Engineer: The target is a DUF559 domain-containing protein from the Terrabacteria group: MTPQERQLWYCYLSKHRLHWQRQRVISGFIVDFYCHAAKLVIEIDGKQHYTEQGIAYDTERTQVLQGYGLKVLRYTNQQLECNFQEVCWDIEKNLL

The starting minibinder is: SRKAKLQKEAREMRADINETIKQIKQTKKRIKRLKRQIAAGEGDRAELKRRLKRAKRRLRFLKNFLAKLIRIFKKLKRKIAAQ

Modelled complex:
Amino acid sequence: MTPQERQLWYCYLSKHRLHWQRQRVISGFIVDFYCHAAKLVIEIDGKQHYTEQGIAYDTERTQVLQGYGLKVLRYTNQQLECNFQEVCWDIEKNLL
Amino acid sequence: SRKAKLQKEAREMRADINETIKQIKQTKKRIKRLKRQIAAGEGDRAELKRRLKRAKRRLRFLKNFLAKLIRIFKKLKRKIAAQ
């Protein structure tokens, strides 16, 4: 886990009113965070995900998860580092 | 049990704190190495300066986050002691 993933967990998700899991396996993929009640997956991407190959892999992964009825939110390490509160608000917006 | 669940959370959090401390040490070493490379005129000076700026930002983030982790961990330990 990256420091930004740990930040999101300890400062927000682990304290959340809904139950969140970290490092959950879904259909052979290890997702960063999952909320069963909301059917919501959160993925934290590093800089390597902005390569052409990384983008294609992330797109396919998202499509598979969406095929299971899961909503996928994707954030960068920079967003968590520089705009943490805005990320938390965006997550809340998508829970209802 | 509730106490056992909290104790598991504390063990996991202690491991994450230790890993954060490790990342701080690694980042400090990277900063020292980058400063040496810049002073020695090695490689691309502009690229090395960009890497140094990012490493310093990462170190600041990690130190601030570690302080938050320790505060949260202390609260968890008190909650366990109250069980």

Every structure and every effect on binding here is computed, not measured.

The first mutant changes binder isoleucine 72 to glutamate. It and the starting sequence are predicted to bind about equally: true or false?

Analyst: False; the mutant is predicted to bind worse. Ile72, on the binder's second helix, packs against target Tyr10. With glutamate there, the model finds no reliable binding position, probably because a charged group is a poor partner for the aromatic ring. The starting design remains the parent sequence.

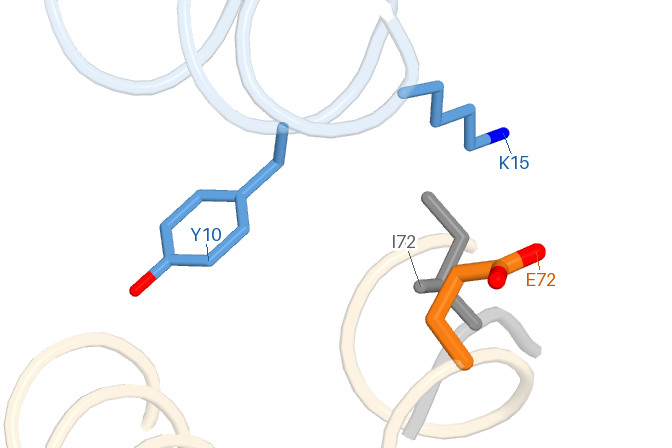
Binder isoleucine 72 to glutamate, with the old side chain gray, the new one orange, and target Tyr10 and Lys15 blue. These views use one predicted model apiece and draw its polar contacts as dashes; the description keeps to bonds found in a majority of the models.

Engineer: Which way does predicted binding move with binder aspartate 16 to leucine, glutamine 23 to glutamate and arginine 54 to tryptophan?

Analyst: Downward, so none is kept. Asp16, on the binder's first helix, forms salt bridges with target Arg6 and Arg22 and a hydrogen bond to target Tyr10. Binder Gln23 rests on target Pro3, while Arg54 has no consistent partner. Leucine cannot make the aspartate's polar bonds, which is a plausible cause, but the mutant's placement is uncertain and the three effects cannot be separated.

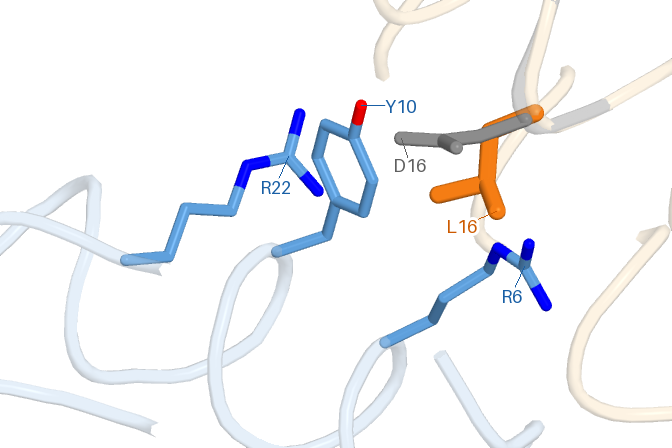
Binder aspartate 16 to leucine, overlaid on the parent pose, with target Arg6, Tyr10 and Arg22.

Engineer: If binder glutamate 19 to lysine were the only difference from the parent sequence, would predicted binding remain the same?

Analyst: Yes, about the same. Glu19 on the first helix lies against target Arg6, which lysine only grazes. Elsewhere, binder Gln23 gains a hydrogen bond to that arginine and binder Lys68 meets target Cys11, perhaps compensating. The parent sequence keeps glutamate.

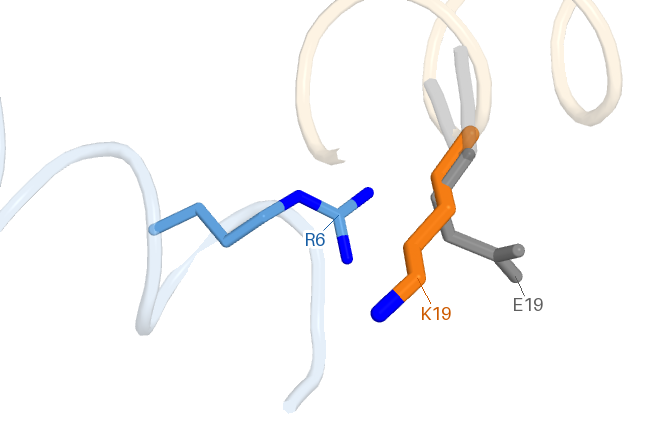
Binder glutamate 19 to lysine, with target Arg6.

Engineer: A mutant with binder methionine 13 to leucine, glutamine 23 to lysine and phenylalanine 61 to asparagine matches the parent sequence in predicted binding. True or false?

Analyst: False; it is predicted to bind worse and is set aside. In the parent sequence, Met13 touches target Tyr10, Gln23 touches target Pro3, and Phe61 on the second helix spans target Pro3, Gln4, Gln7 and Glu81. The mutant has no dependable pose. A small, polar asparagine seems unlikely to replace that broad ring, though any of the changes could contribute.

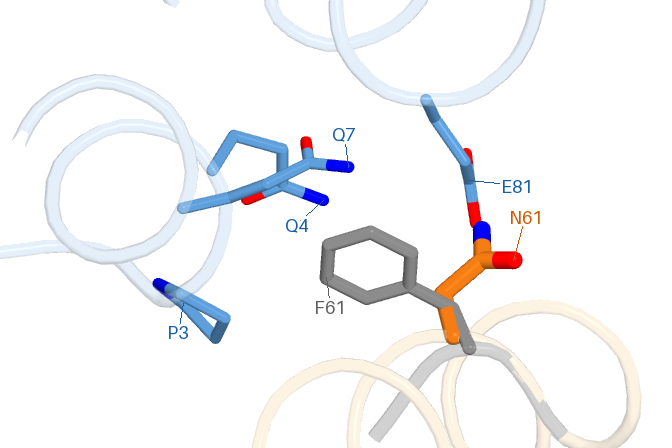
Binder phenylalanine 61 to asparagine, overlaid on the parent pose, with target Pro3, Gln4, Gln7 and Glu81.

Engineer: Where does modelled binding go with binder methionine 13 to leucine alone?

Analyst: Downward. Met13 reaches from the first helix to target Tyr10, and leucine is enough to leave the docking uncertain. Both are hydrophobic, so shape probably matters: flexible, unbranched methionine may fit against the ring where leucine cannot. Methionine stays.

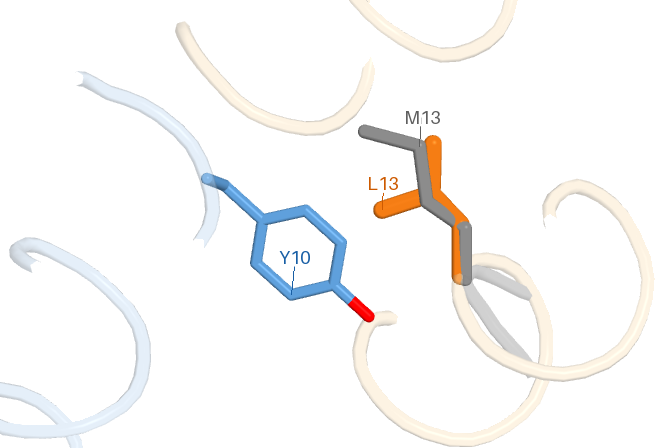
Binder methionine 13 to leucine, with target Tyr10.

Engineer: With only binder aspartate 16 to proline, would computed binding hold steady?

Analyst: No, it would decrease. Proline has no carboxylate for target Arg6, Arg22 and Tyr10, and it tends to disrupt a helix. Either could explain why the model cannot place this mutant convincingly. The parent sequence is unchanged.

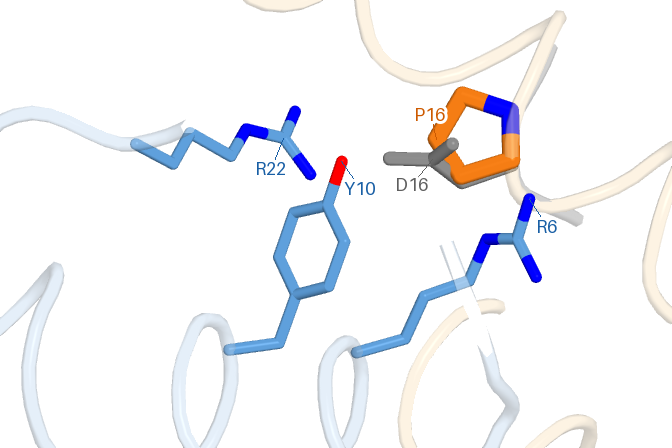
Binder aspartate 16 to proline, overlaid on the parent pose, with target Arg6, Tyr10 and Arg22.

Engineer: Binder glutamine 23 to leucine, arginine 54 to glutamate and leucine 62 to isoleucine together leave predicted binding about equal. True or false?

Analyst: False; this mutant is predicted to bind far better and becomes the parent sequence. Positions 23 and 62 pack against target Pro3 both before and after, and position 54 still has no lasting contact. Binder Arg58 gains a salt bridge to target Glu81, while binder Glu19 loses its packing with target Arg6. Isoleucine might fit the proline better, or Glu54 might orient Arg58 from one helical turn away, but no single change can take the credit.

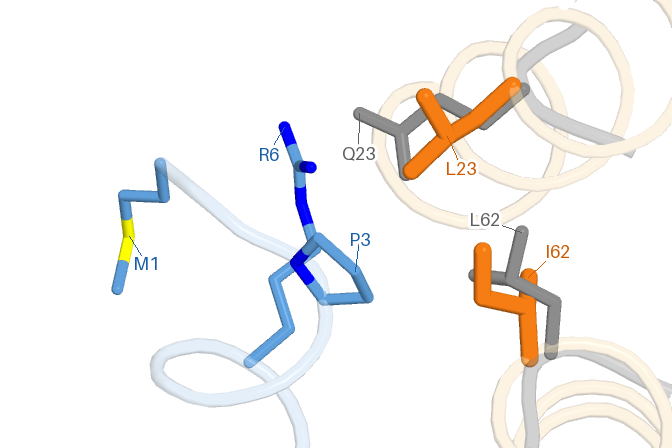
Binder glutamine 23 to leucine and leucine 62 to isoleucine, with target Met1, Pro3 and Arg6.

Engineer: Which direction does predicted binding take with binder methionine 13 to tryptophan?

Analyst: Steeply downward. Methionine sits against target Tyr10, whereas the tryptophan mutant has no trustworthy placement. Its rigid double ring may be too bulky. Together with the leucine result, this suggests the site favors a slender, adaptable side chain, and Met13 is retained.

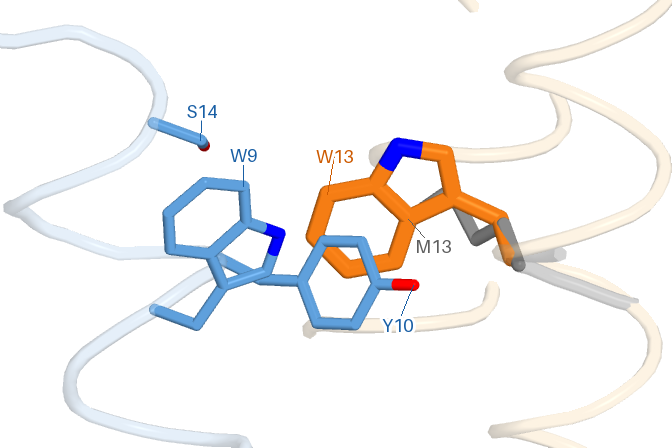
Binder methionine 13 to tryptophan, overlaid on the parent pose, with target Trp9, Tyr10 and Ser14.

Engineer: If binder phenylalanine 61 to lysine were the sole change, would modelled binding stay the same?

Analyst: No, it would fall sharply. The phenyl ring covers target Pro3, Gln4, Gln7 and Glu81, and with lysine the complex is poorly defined. Lysine could in principle pair with that glutamate, but a broad packing surface appears to matter more here. Phe61 stays.

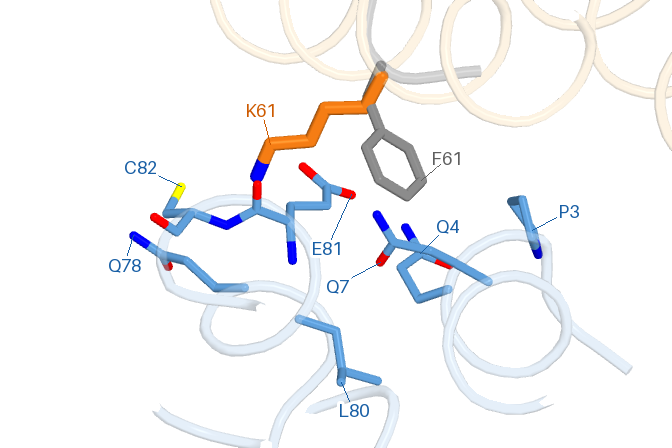
Binder phenylalanine 61 to lysine, overlaid on the parent pose, with target residues including Pro3, Gln4, Gln7 and Glu81.

Engineer: True or false: binder leucine 69 to lysine makes little difference to predicted binding.

Analyst: False; the mutant is predicted to bind far worse and is dropped. Leu69 joins binder Met13 and Ile72 around target Tyr10, and lysine leaves no clear binding arrangement. As at position 72, the likely cost is putting a charge into a hydrophobic cluster.

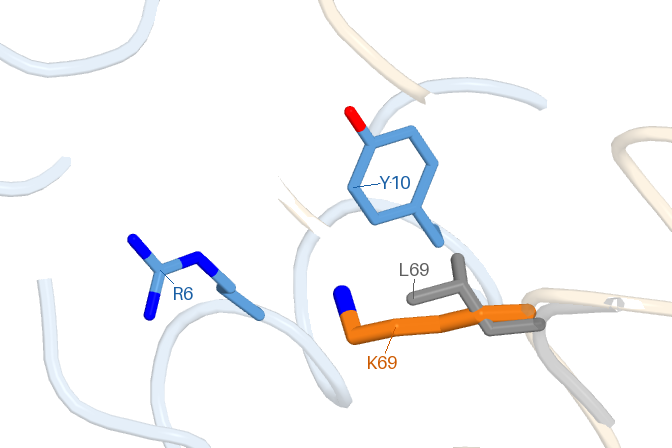
Binder leucine 69 to lysine, overlaid on the parent pose, with target Arg6 and Tyr10.

Engineer: How does computed binding move with binder aspartate 16 to asparagine?

Analyst: Far downward. Asparagine is nearly the same size and can still hydrogen bond, but it cannot form the salt bridges to target Arg6 and Arg22, and the pose becomes unreliable. Such a close substitution points to the negative charge as important. Asp16 remains.

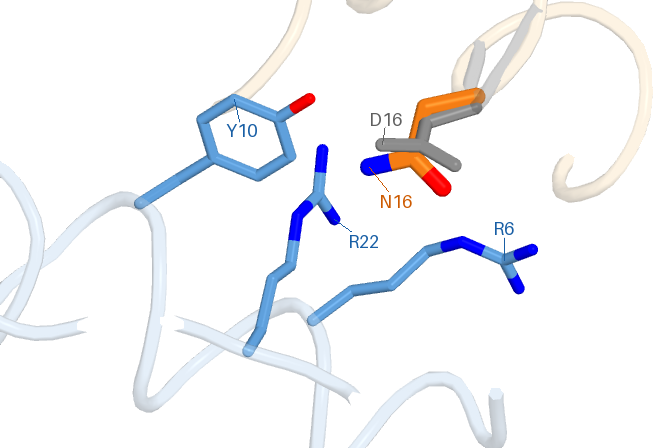
Binder aspartate 16 to asparagine, overlaid on the parent pose, with target Arg6, Tyr10 and Arg22.

Engineer: Would predicted binding remain the same with binder glutamate 12 to leucine, aspartate 16 to glutamate and phenylalanine 61 to tyrosine?

Analyst: No, it would decrease greatly, so the parent sequence stands. Glu12 only brushes target Tyr10 and Arg22, and leucine removes its charge. Glutamate at 16 keeps the charge facing the target arginines but lengthens the side chain, while tyrosine adds a hydroxyl to the ring near target Glu81. With no credible pose for the mutant, the blame cannot be assigned.

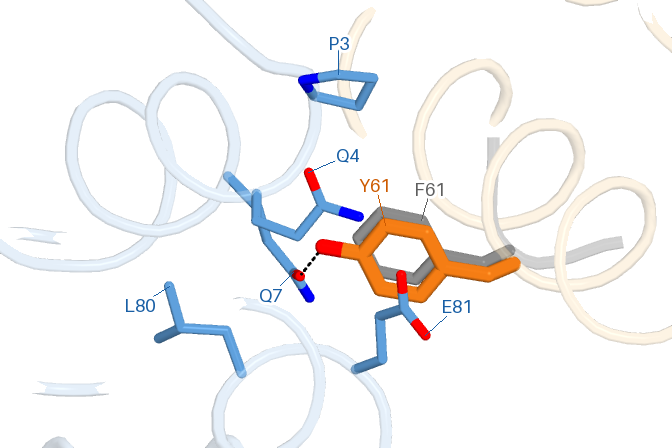
Binder phenylalanine 61 to tyrosine, with target Pro3, Gln4, Gln7, Leu80 and Glu81.

Engineer: Changing binder leucine 23 to glutamine, its starting residue, gives about equal predicted binding. True or false?

Analyst: False; the mutant is predicted to bind better. Glutamine keeps the packing against target Pro3 and adds a hydrogen bond to target Arg6, which leucine cannot make and which may explain the gain. Binder Phe65 also picks up target Cys11. This becomes the parent sequence, and it implies that the earlier triple mutant owes its advantage to Glu54, Ile62 or both.

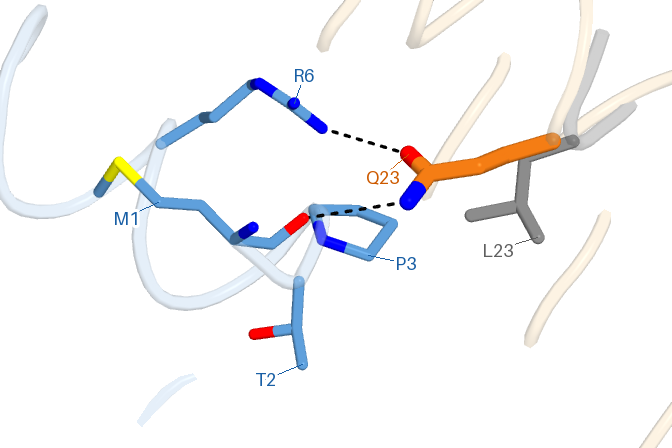
Binder leucine 23 to glutamine, with target Met1, Thr2, Pro3 and Arg6.

Engineer: Which way does modelled binding go with binder aspartate 16 to serine, glutamate 19 to leucine and arginine 50 to tyrosine?

Analyst: Sharply downward, and none is carried forward. In the current parent sequence, Glu19 lies against target Arg6, and Arg50 on the second helix is near the similarly charged target Lys47. Tyrosine might ease that repulsion, yet the mutant cannot be placed with confidence. Losing the salt bridges of binder Asp16 would fit the other results there, though this mutant does not isolate it.

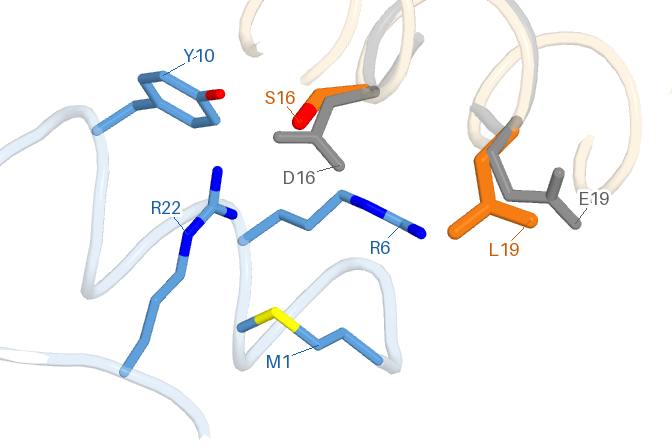
Binder aspartate 16 to serine and glutamate 19 to leucine, overlaid on the parent pose, with target Met1, Arg6, Tyr10 and Arg22.

Engineer: If binder phenylalanine 65 to leucine were the only difference, would predicted binding be unchanged?

Analyst: No, it would increase. Phe65 on the second helix contacts target Arg6, Gln7 and Cys11, while leucine contacts target Pro3 and Gln7. The smaller, branched side chain may sit more snugly against the proline, alongside binder Phe61 and Ile62. Leu65 joins the parent sequence.

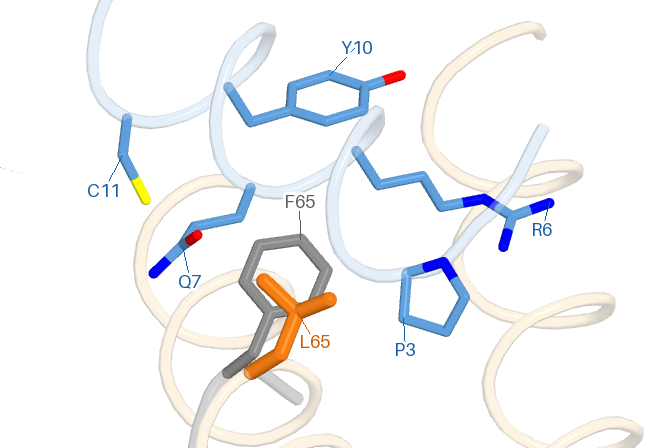
Binder phenylalanine 65 to leucine, with target Pro3, Arg6, Gln7, Tyr10 and Cys11.

Engineer: A mutant with binder leucine 65 to methionine is expected to bind about as well as the parent sequence. True or false?

Analyst: False; it is expected to bind far worse. Methionine keeps the contact with target Gln7 but loses target Pro3. Phenylalanine also lacks that proline contact, which supports the idea that leucine's shape suits this spot. Leucine is kept.

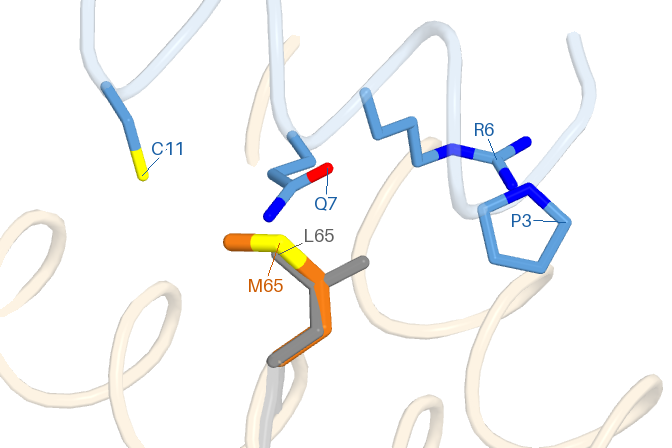
Binder leucine 65 to methionine, with target Pro3, Arg6, Gln7 and Cys11.

Engineer: In which direction does binder glutamate 19 to glutamine move predicted binding?

Analyst: Neither; it stays about flat. Glutamate leans on target Arg6, and glutamine makes only glancing contact. Since lysine is tolerated too, charge at this position seems to matter little. Glu19 stays.

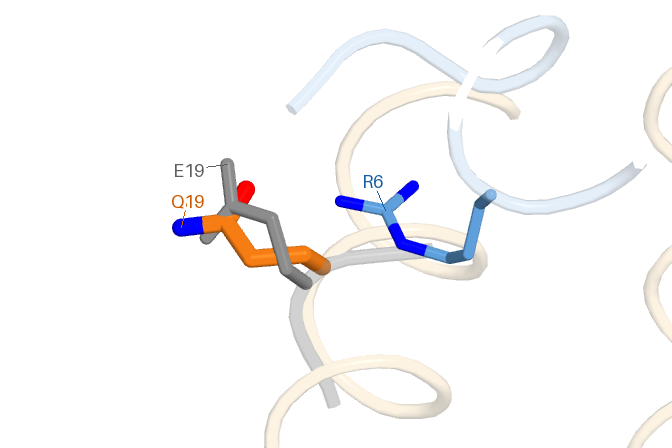
Binder glutamate 19 to glutamine, with target Arg6.

Engineer: Which design ranks best overall?

Analyst: The one with binder arginine 54 to glutamate, leucine 62 to isoleucine and phenylalanine 65 to leucine. It is predicted to bind far better than the start, with a confidently modelled interface. Its sequence is: SRKAKLQKEAREMRADINETIKQIKQTKKRIKRLKRQIAAGEGDRAELKRRLKEAKRRLRFIKNLLAKLIRIFKKLKRKIAAQ

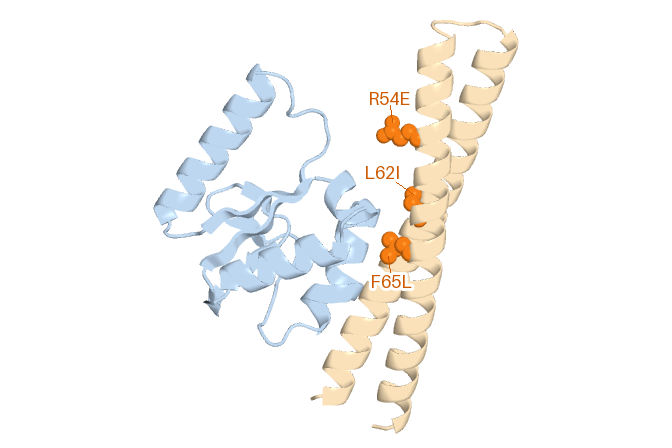
The whole final complex, with the target pale blue, the binder pale orange and the side chains that differ from the start as orange spheres.

Engineer: What does this target want from a binder?

Analyst: The predictions favor a charged anchor with closely fitted hydrophobic packing on either side. The anchor is binder Asp16, which bridges target Arg6 and Arg22 and hydrogen bonds to target Tyr10. Around that tyrosine, they favor the binder's flexible Met13 and nonpolar Leu69 and Ile72. Around target Pro3, they favor the ring of binder Phe61 and the branched Leu65, with Ile62 beside them, although its benefit is never separated from that of Glu54.

Polar contacts complete the modelled interface. Binder Gln23 hydrogen bonds to target Arg6 and the backbone of target Met1, binder Glu12 pairs with target Arg22, and binder Arg58 pairs with target Glu81. Binder position 19 accepts glutamate, glutamine or lysine.

In the binder, the predictions argue against removing the charge at 16, putting lysine at 61 or 69, or putting glutamate at 72. They also warn against treating hydrophobic residues as interchangeable: methionine is favored over leucine at 13, and leucine over methionine at 65.